Mutating a minibinder against a Deinococcus transposase domain

The starting design was a helical minibinder of 68 residues, modelled against a Tc1-like transposase DDE domain-containing protein from Deinococcus. It sat with its first and fourth helices across a patch of target strands and loops.

Target sequence: MKLLFLDEAAIWLTQPNTYSWRPIQQPLRVPTSKARGIRARLNLMGVVEYGSGTVFYREIEGNTTGQAVVDFIEVLAADANPECPTVVLVDRASVHTCSAVNQQRKRWQDLGLIIAHLPAYSPELNDMEPQWRHLKYQELPERHYQNKTDLRRAVGGANWGIAI

Starting design: SLRAKRKHIVLLKEVVRALGEWRGESPGEIDYNLDQIENSDAARERIGRRFLGDKYDPLRAYAERMAQ

Structure prediction before any mutation:
Amino acid sequence: MKLLFLDEAAIWLTQPNTYSWRPIQQPLRVPTSKARGIRARLNLMGVVEYGSGTVFYREIEGNTTGQAVVDFIEVLAADANPECPTVVLVDRASVHTCSAVNQQRKRWQDLGLIIAHLPAYSPELNDMEPQWRHLKYQELPERHYQNKTDLRRAVGGANWGIAI
Amino acid sequence: SLRAKRKHIVLLKEVVRALGEWRGESPGEIDYNLDQIENSDAARERIGRRFLGDKYDPLRAYAERMAQ
């Protein structure tokens, strides 16, 4: 069987983790996510395969909805094997427990893709969390990006995952 | 290590529940397996290996890593 952890993240145009040498007179200012040009974000959904550490991800256009979850899991289900089940661990967020997802569970199960839920309030048990941290704080080459297209290119060029 | 064991137990129970339901096990069979996983180290290993096969050891290693 395969064991996958699924999670969602947003990457904002400005990353808060970069130190820089600055004149003493001005403190380092990290623009907030609420600034007009910085409020833009890249919404991502991804899975990590436990054992191999392989990450597959996709950008979500617009809001991360139950349908976006369905569309992502459909890509995973296309490679599923009823003789070798794939278990996908998700947290208990509403987009993972909504009717759109629940309507597909039986069909996915017949394909060999099984959704399991992490215990409530247990983000430390989701193996995607280290992957988001790695992307955000180690692989992005710039502290901030001028626009969403540049950020998308940087995410795609980072050594962290495979776009699907 | 008590934290590691607890994290392993809660993850294993969720995976075994999902696989039990997928296999068509009754609620009673599922609940029995989850109770055994909770209360017996030997049963936990036996049931975990039966359900997860070669993924049992990686899942346990994950829980141990999270406890560090």

Along binder helix 1, K7 rested on target L125 and V10 on target P119, while E14 formed a salt bridge with target R92 and lay against H117. Binder A18 and L19 met target A116 and V87, respectively, and binder W22 lay among target P85, Q109 and I114. Binder L52, in helix 3, and K55, in helix 4, both touched target M1. Further along helix 4, P58 met target Y50, Y62 reached target F5, Y50, L125 and D127, and M66 touched target E124. Nothing was tested at the bench; all structures and effects on binding were computed.

In round 1, the mutation P58A left predicted affinity about the same. Proline in helix 4 had leaned on target Y50 and hydrogen-bonded to it through the backbone. Alanine did both, so the proline ring seemed unnecessary for either contact. Like every mutation that merely tied, it was set aside.

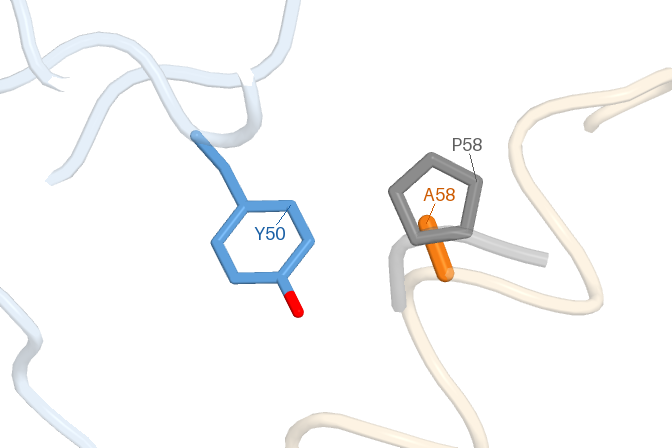
Binder mutation P58A beside target Y50, with the old side chain in gray, the new one in orange and the target in blue. These views use one predicted model apiece and draw its polar contacts as dashes; the discussion ignores those that don't recur across predictions.

Round 2 tried Y62V, with no real change in predicted binding. The short valine kept target Y50 but gave up F5, L125 and D127, along with tyrosine's hydrogen bond to the L125 backbone. Binder M66 picked up target P130. Losing so much at no cost suggested that the tyrosine contributed little overall.

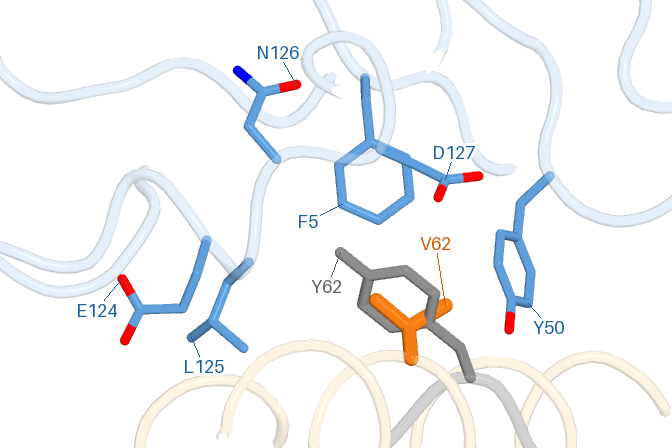
Y62V with target F5, Y50, L125 and D127.

Y62I, in round 3, was also level with the starting design by the score. Isoleucine, one carbon larger than valine, retained target F5, Y50 and D127 but lost L125 and the hydrogen bond. Neither the aromatic ring nor its hydroxyl appeared essential.

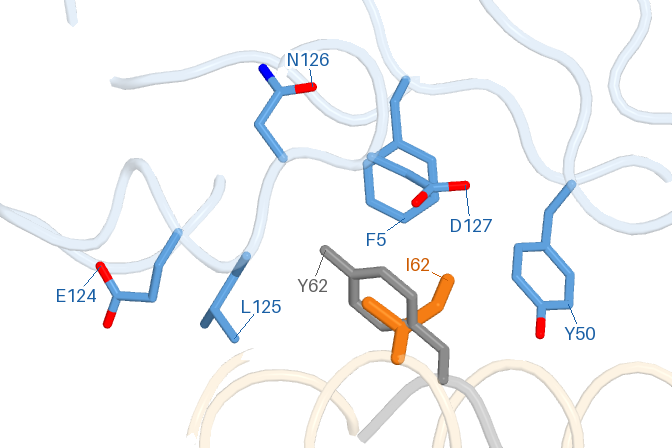
Y62I with target F5, Y50, L125 and D127.

Round 4 introduced E14T in helix 1, which was predicted to improve binding. The salt bridge to target R92 disappeared, and threonine only grazed target L89, A116, H117, L118 and P119. A small, neutral residue may have suited this largely nonpolar patch better than a carboxylate, which is costly to strip of water. Elsewhere, binder V10 gained target L125 and binder L19 gained target P85, while binder A18 and L52 eased off their partners. The hydrogen bond from binder Y62 moved to target D127. This variant became the best design so far.

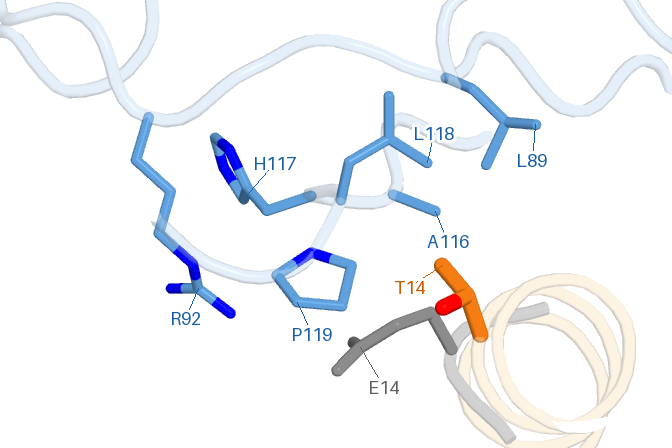
E14T among target L89, R92 and A116 through P119.

With T14 in place, round 5 tested K7I, and predicted affinity held steady. The helix 1 lysine had been lying against target E124 and L125, whereas isoleucine touched only L125. The hydrogen bond from binder Y62 returned to the target L125 backbone. A positive charge at position 7 seemed dispensable.

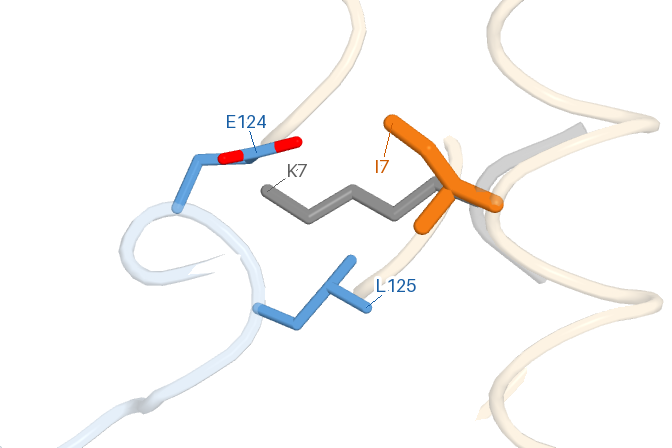
K7I beside target E124 and L125.

R65Q made little difference to predicted binding in round 6. The helix 4 arginine had only brushed target Y50, and glutamine found no lasting partner on the target, as might be expected at the fringe of an interface.

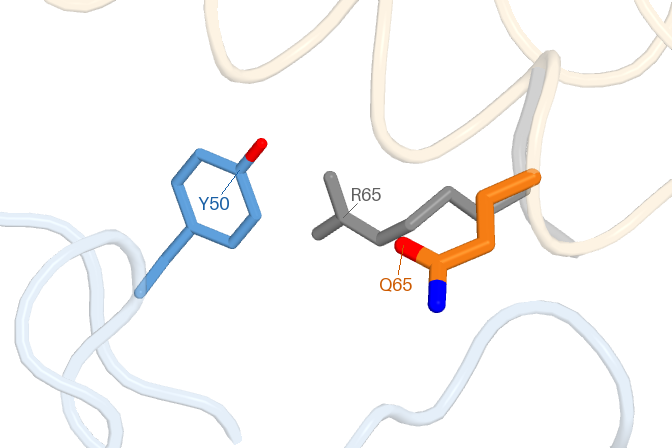
R65Q near target Y50.

In round 7, L19F made predicted affinity fall sharply. Leucine in helix 1 had fitted against target P85 and V87; phenylalanine kept P85 but traded V87 for M1. New contacts from binder V15 and L52 to target M1, and from binder Y62 to target F5, did not compensate. Both side chains are hydrophobic, so the likely problem was shape, with a broad, flat ring unable to settle where the branched leucine had. L19 stayed.

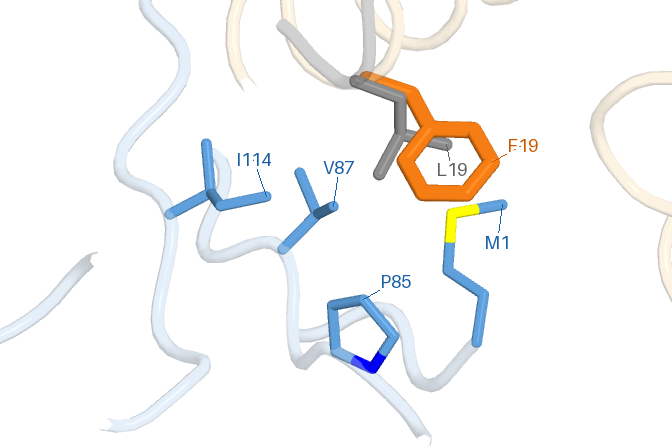
L19F with target M1, P85, V87 and I114.

Round 8 brought W22I, which was predicted to impair binding severely. Tryptophan had covered target P85, Q109 and I114 and hydrogen-bonded to the Q109 backbone. Isoleucine still reached Q109 and I114, but it missed P85 and had no side-chain donor for that bond. One helical turn away, binder L19 also lost target P85 and V87, although binder L52 regained target M1. The indole probably anchored this end of helix 1, and it was retained.

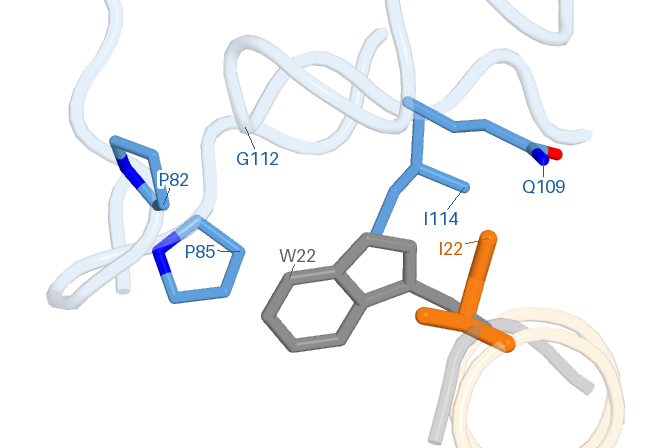
W22I with target P82, P85, Q109, G112 and I114.

K55L, in round 9, tied with the best design so far by the score. Lysine in helix 4 had touched target M1, and leucine touched both M1 and K2. A hydrocarbon side chain could apparently stand in for the long stem of lysine, though without benefit.

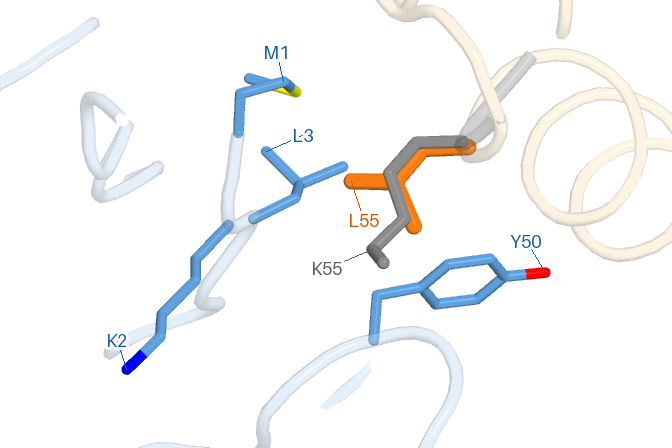
K55L near target M1, K2, L3 and Y50.

Round 10 repeated P58A, now alongside T14, and predicted affinity was again essentially unchanged. As before, alanine preserved both the packing against target Y50 and the backbone hydrogen bond to it.

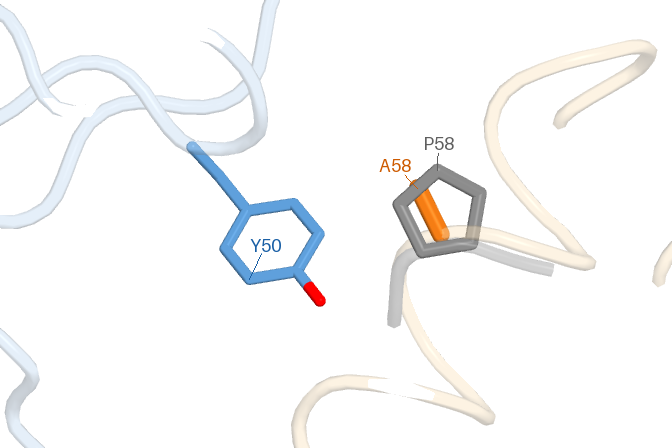
P58A beside target Y50.

In round 11, T14L was predicted neither to boost nor to diminish binding. Leucine replaced threonine's scattered light touches with firmer packing on target L118, and binder V15 gained target L3. Since two quite different uncharged residues did equally well, the earlier gain plausibly came more from removing glutamate than from anything special about threonine.

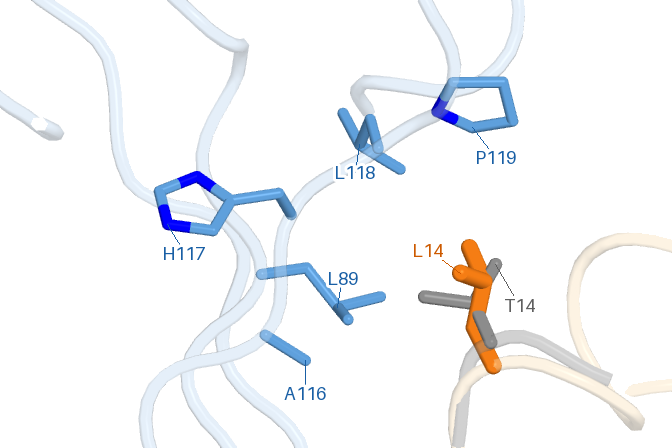
T14L among target L89 and A116 through P119.

Round 12 tried Y62A, and predicted affinity rose greatly. Tyrosine had been touching target Y50 and D127 and hydrogen-bonding to D127; alanine kept only Y50. Binder P58 lost its hydrogen bond to target Y50, but binder K7 formed a salt bridge with target E124, binder T14 settled on target L118, and binder L52 met target M1. Removing the bulky ring may have let the helices seat better. Valine and isoleucine had brought no such gain, perhaps because they branch near the backbone and favor helices less, though they had also been tested before E14T. Y62A was carried forward.

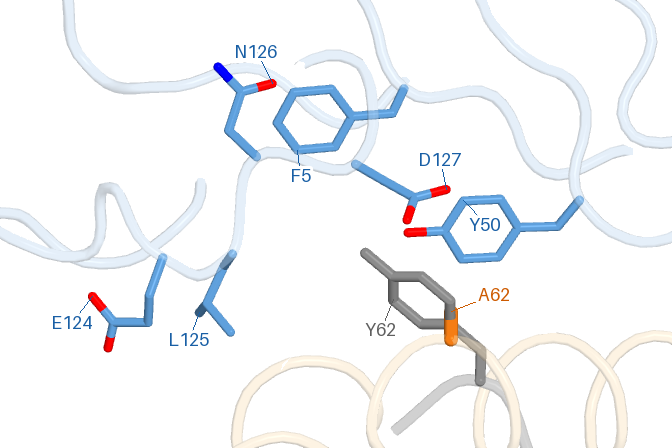
Y62A with target F5, Y50 and E124 through D127.

On the design carrying T14 and A62, round 13 tested A18V, which left predicted binding much as it was. Alanine in helix 1 had only skimmed target I114 and A116, and valine pressed against both. However, binder L19 lost target P85 and binder W22 lost its packing on target Q109, so the gains and losses may have cancelled.

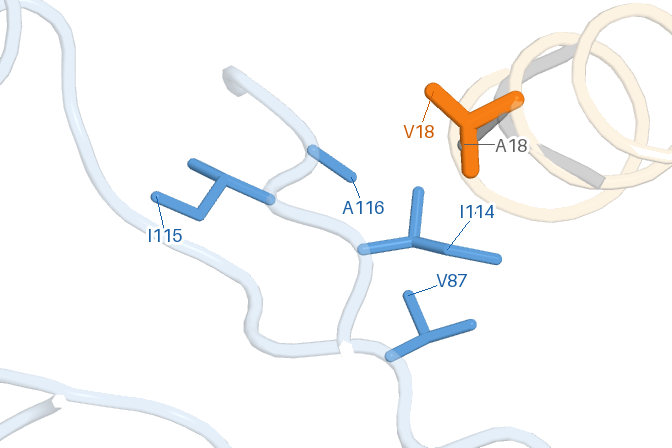
A18V facing target V87, I114, I115 and A116.

A18I, in round 14, was far inferior by the score. Isoleucine reached target V87 as well as I114 and A116, and binder M66 gained target N126, but binder T14 came away from target L89, A116 and L118. The space seemed to admit alanine or valine, while isoleucine probably propped helix 1 off the target. A18 remained.

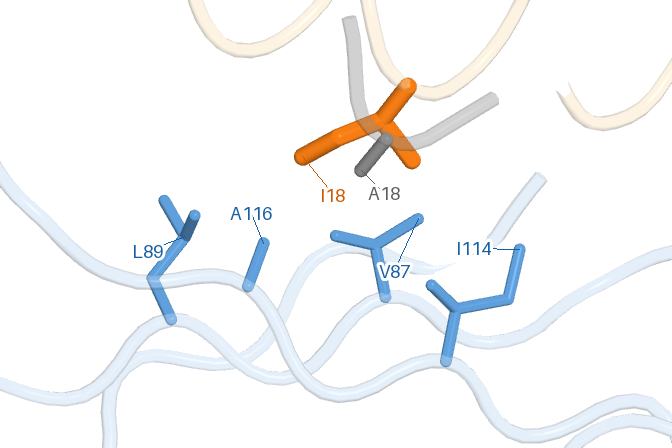
A18I facing target V87, L89, I114 and A116.

Round 15 made A62G, and predicted affinity hardly moved. Lacking the methyl group that had rested on target Y50, glycine made only faint contact with Y50 and D127. Binder L11 gained target F5, while binder K7 lost its salt bridge and binder T14 lost target A116 and L118. Being small appeared to matter more at position 62 than making any particular contact.

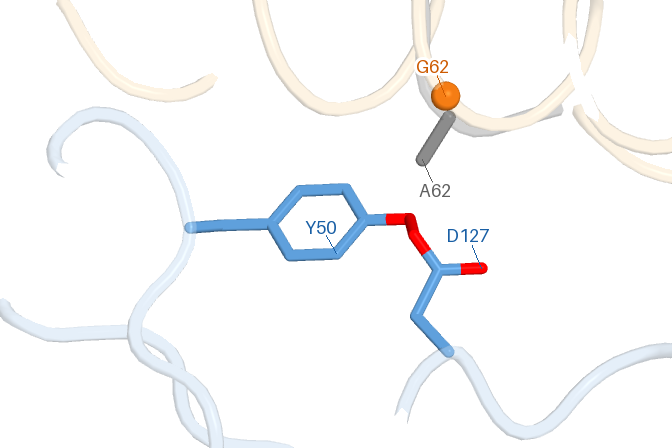
A62G near target Y50 and D127.

L11I was predicted to diminish binding in round 16 and was dropped. Leucine in helix 1 had lain on target L125, whereas isoleucine met target F5, and binder V15 gained target L3. Binder K7 and T14 lost the same contacts as in the previous round, where that had been harmless. The likelier cause was therefore isoleucine's different branching and the lost contact with target L125.

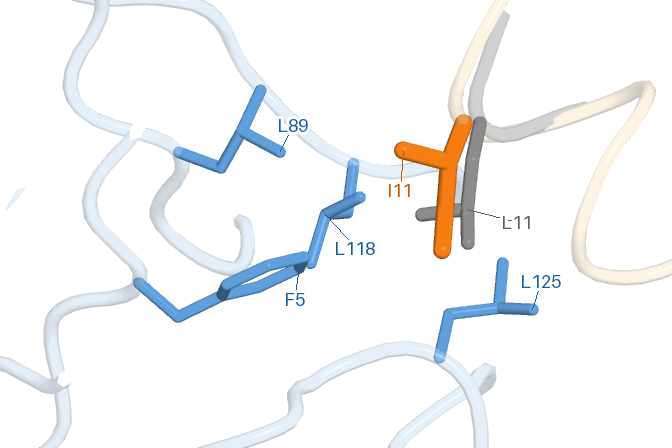
L11I among target F5, L89, L118 and L125.

With K7H, in round 17, predicted affinity was higher. Histidine gave up the salt bridge to target E124 and lay against both E124 and L125. Binder V15 and K55 gained target L3, and binder A18 closed on target A116. The compact ring may have fitted this loop well, but the local contacts did not fully explain the gain, since lysine had once touched both residues too. This variant became the best design so far.

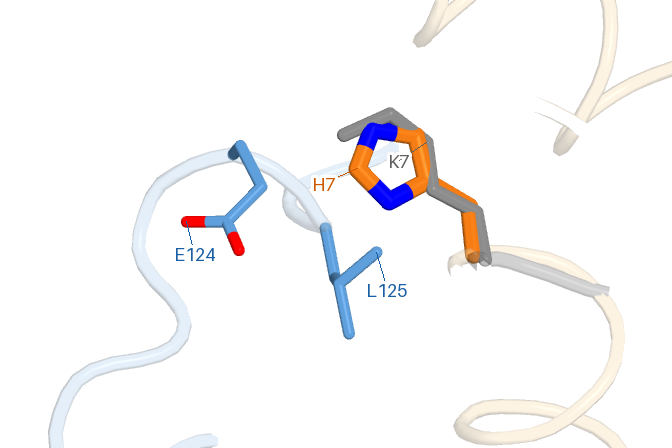
K7H beside target E124 and L125.

Round 18 tested K55E, and predicted affinity was much lower. Lysine had by now been lying across target L3 and Y50, whereas glutamate scarcely reached Y50, G51 and S52. The whole binder shifted, with its L11 gaining target F5 and its T14 losing target L89, A116 and L118. Because leucine had been tolerated here in an earlier design, the trouble was probably a short, acidic side chain on a nonpolar surface, more than the loss of positive charge. K55 was kept.

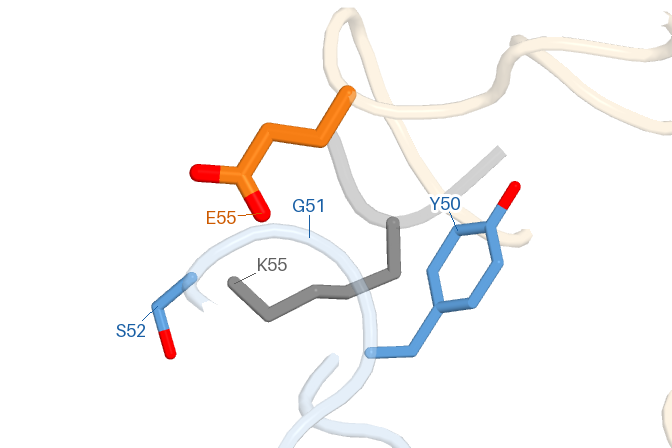
K55E near target Y50, G51 and S52, with the old binder laid onto the new pose.

The best design overall came from round 17 and carried K7H, E14T and Y62A. Its predicted affinity was far higher than that of the starting design, and its interface was modelled with confidence.

Final design: SLRAKRHHIVLLKTVVRALGEWRGESPGEIDYNLDQIENSDAARERIGRRFLGDKYDPLRAAAERMAQ

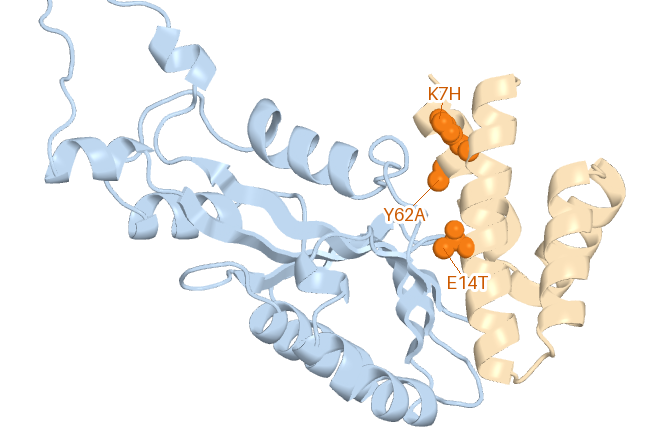
The whole final complex, with the target in pale blue, the binder in pale orange and the side chains that differ from the start as orange spheres.

Taken together, the predictions favored a closely fitted, mostly nonpolar face on binder helix 1. They called for tryptophan at 22 to cover target P85, Q109 and I114 and bond to the Q109 backbone, leucine at 19 against target P85 and V87, and leucine at 11 against target L125. Binder position 18 did well with alanine or valine, position 14 with uncharged threonine or leucine, and position 7 with histidine beside target E124 and L125.

On binder helix 4, the predictions favored alanine or glycine at 62, next to target Y50, and lysine or leucine at 55, while positions 58 and 65 tolerated the substitutions tried. They argued against glutamate at 14 or 55, tyrosine at 62, phenylalanine at 19, and isoleucine at 11, 18 or 22. On this surface, side chains that let both helices lie snugly seemed to count for more in the predictions than salt bridges did.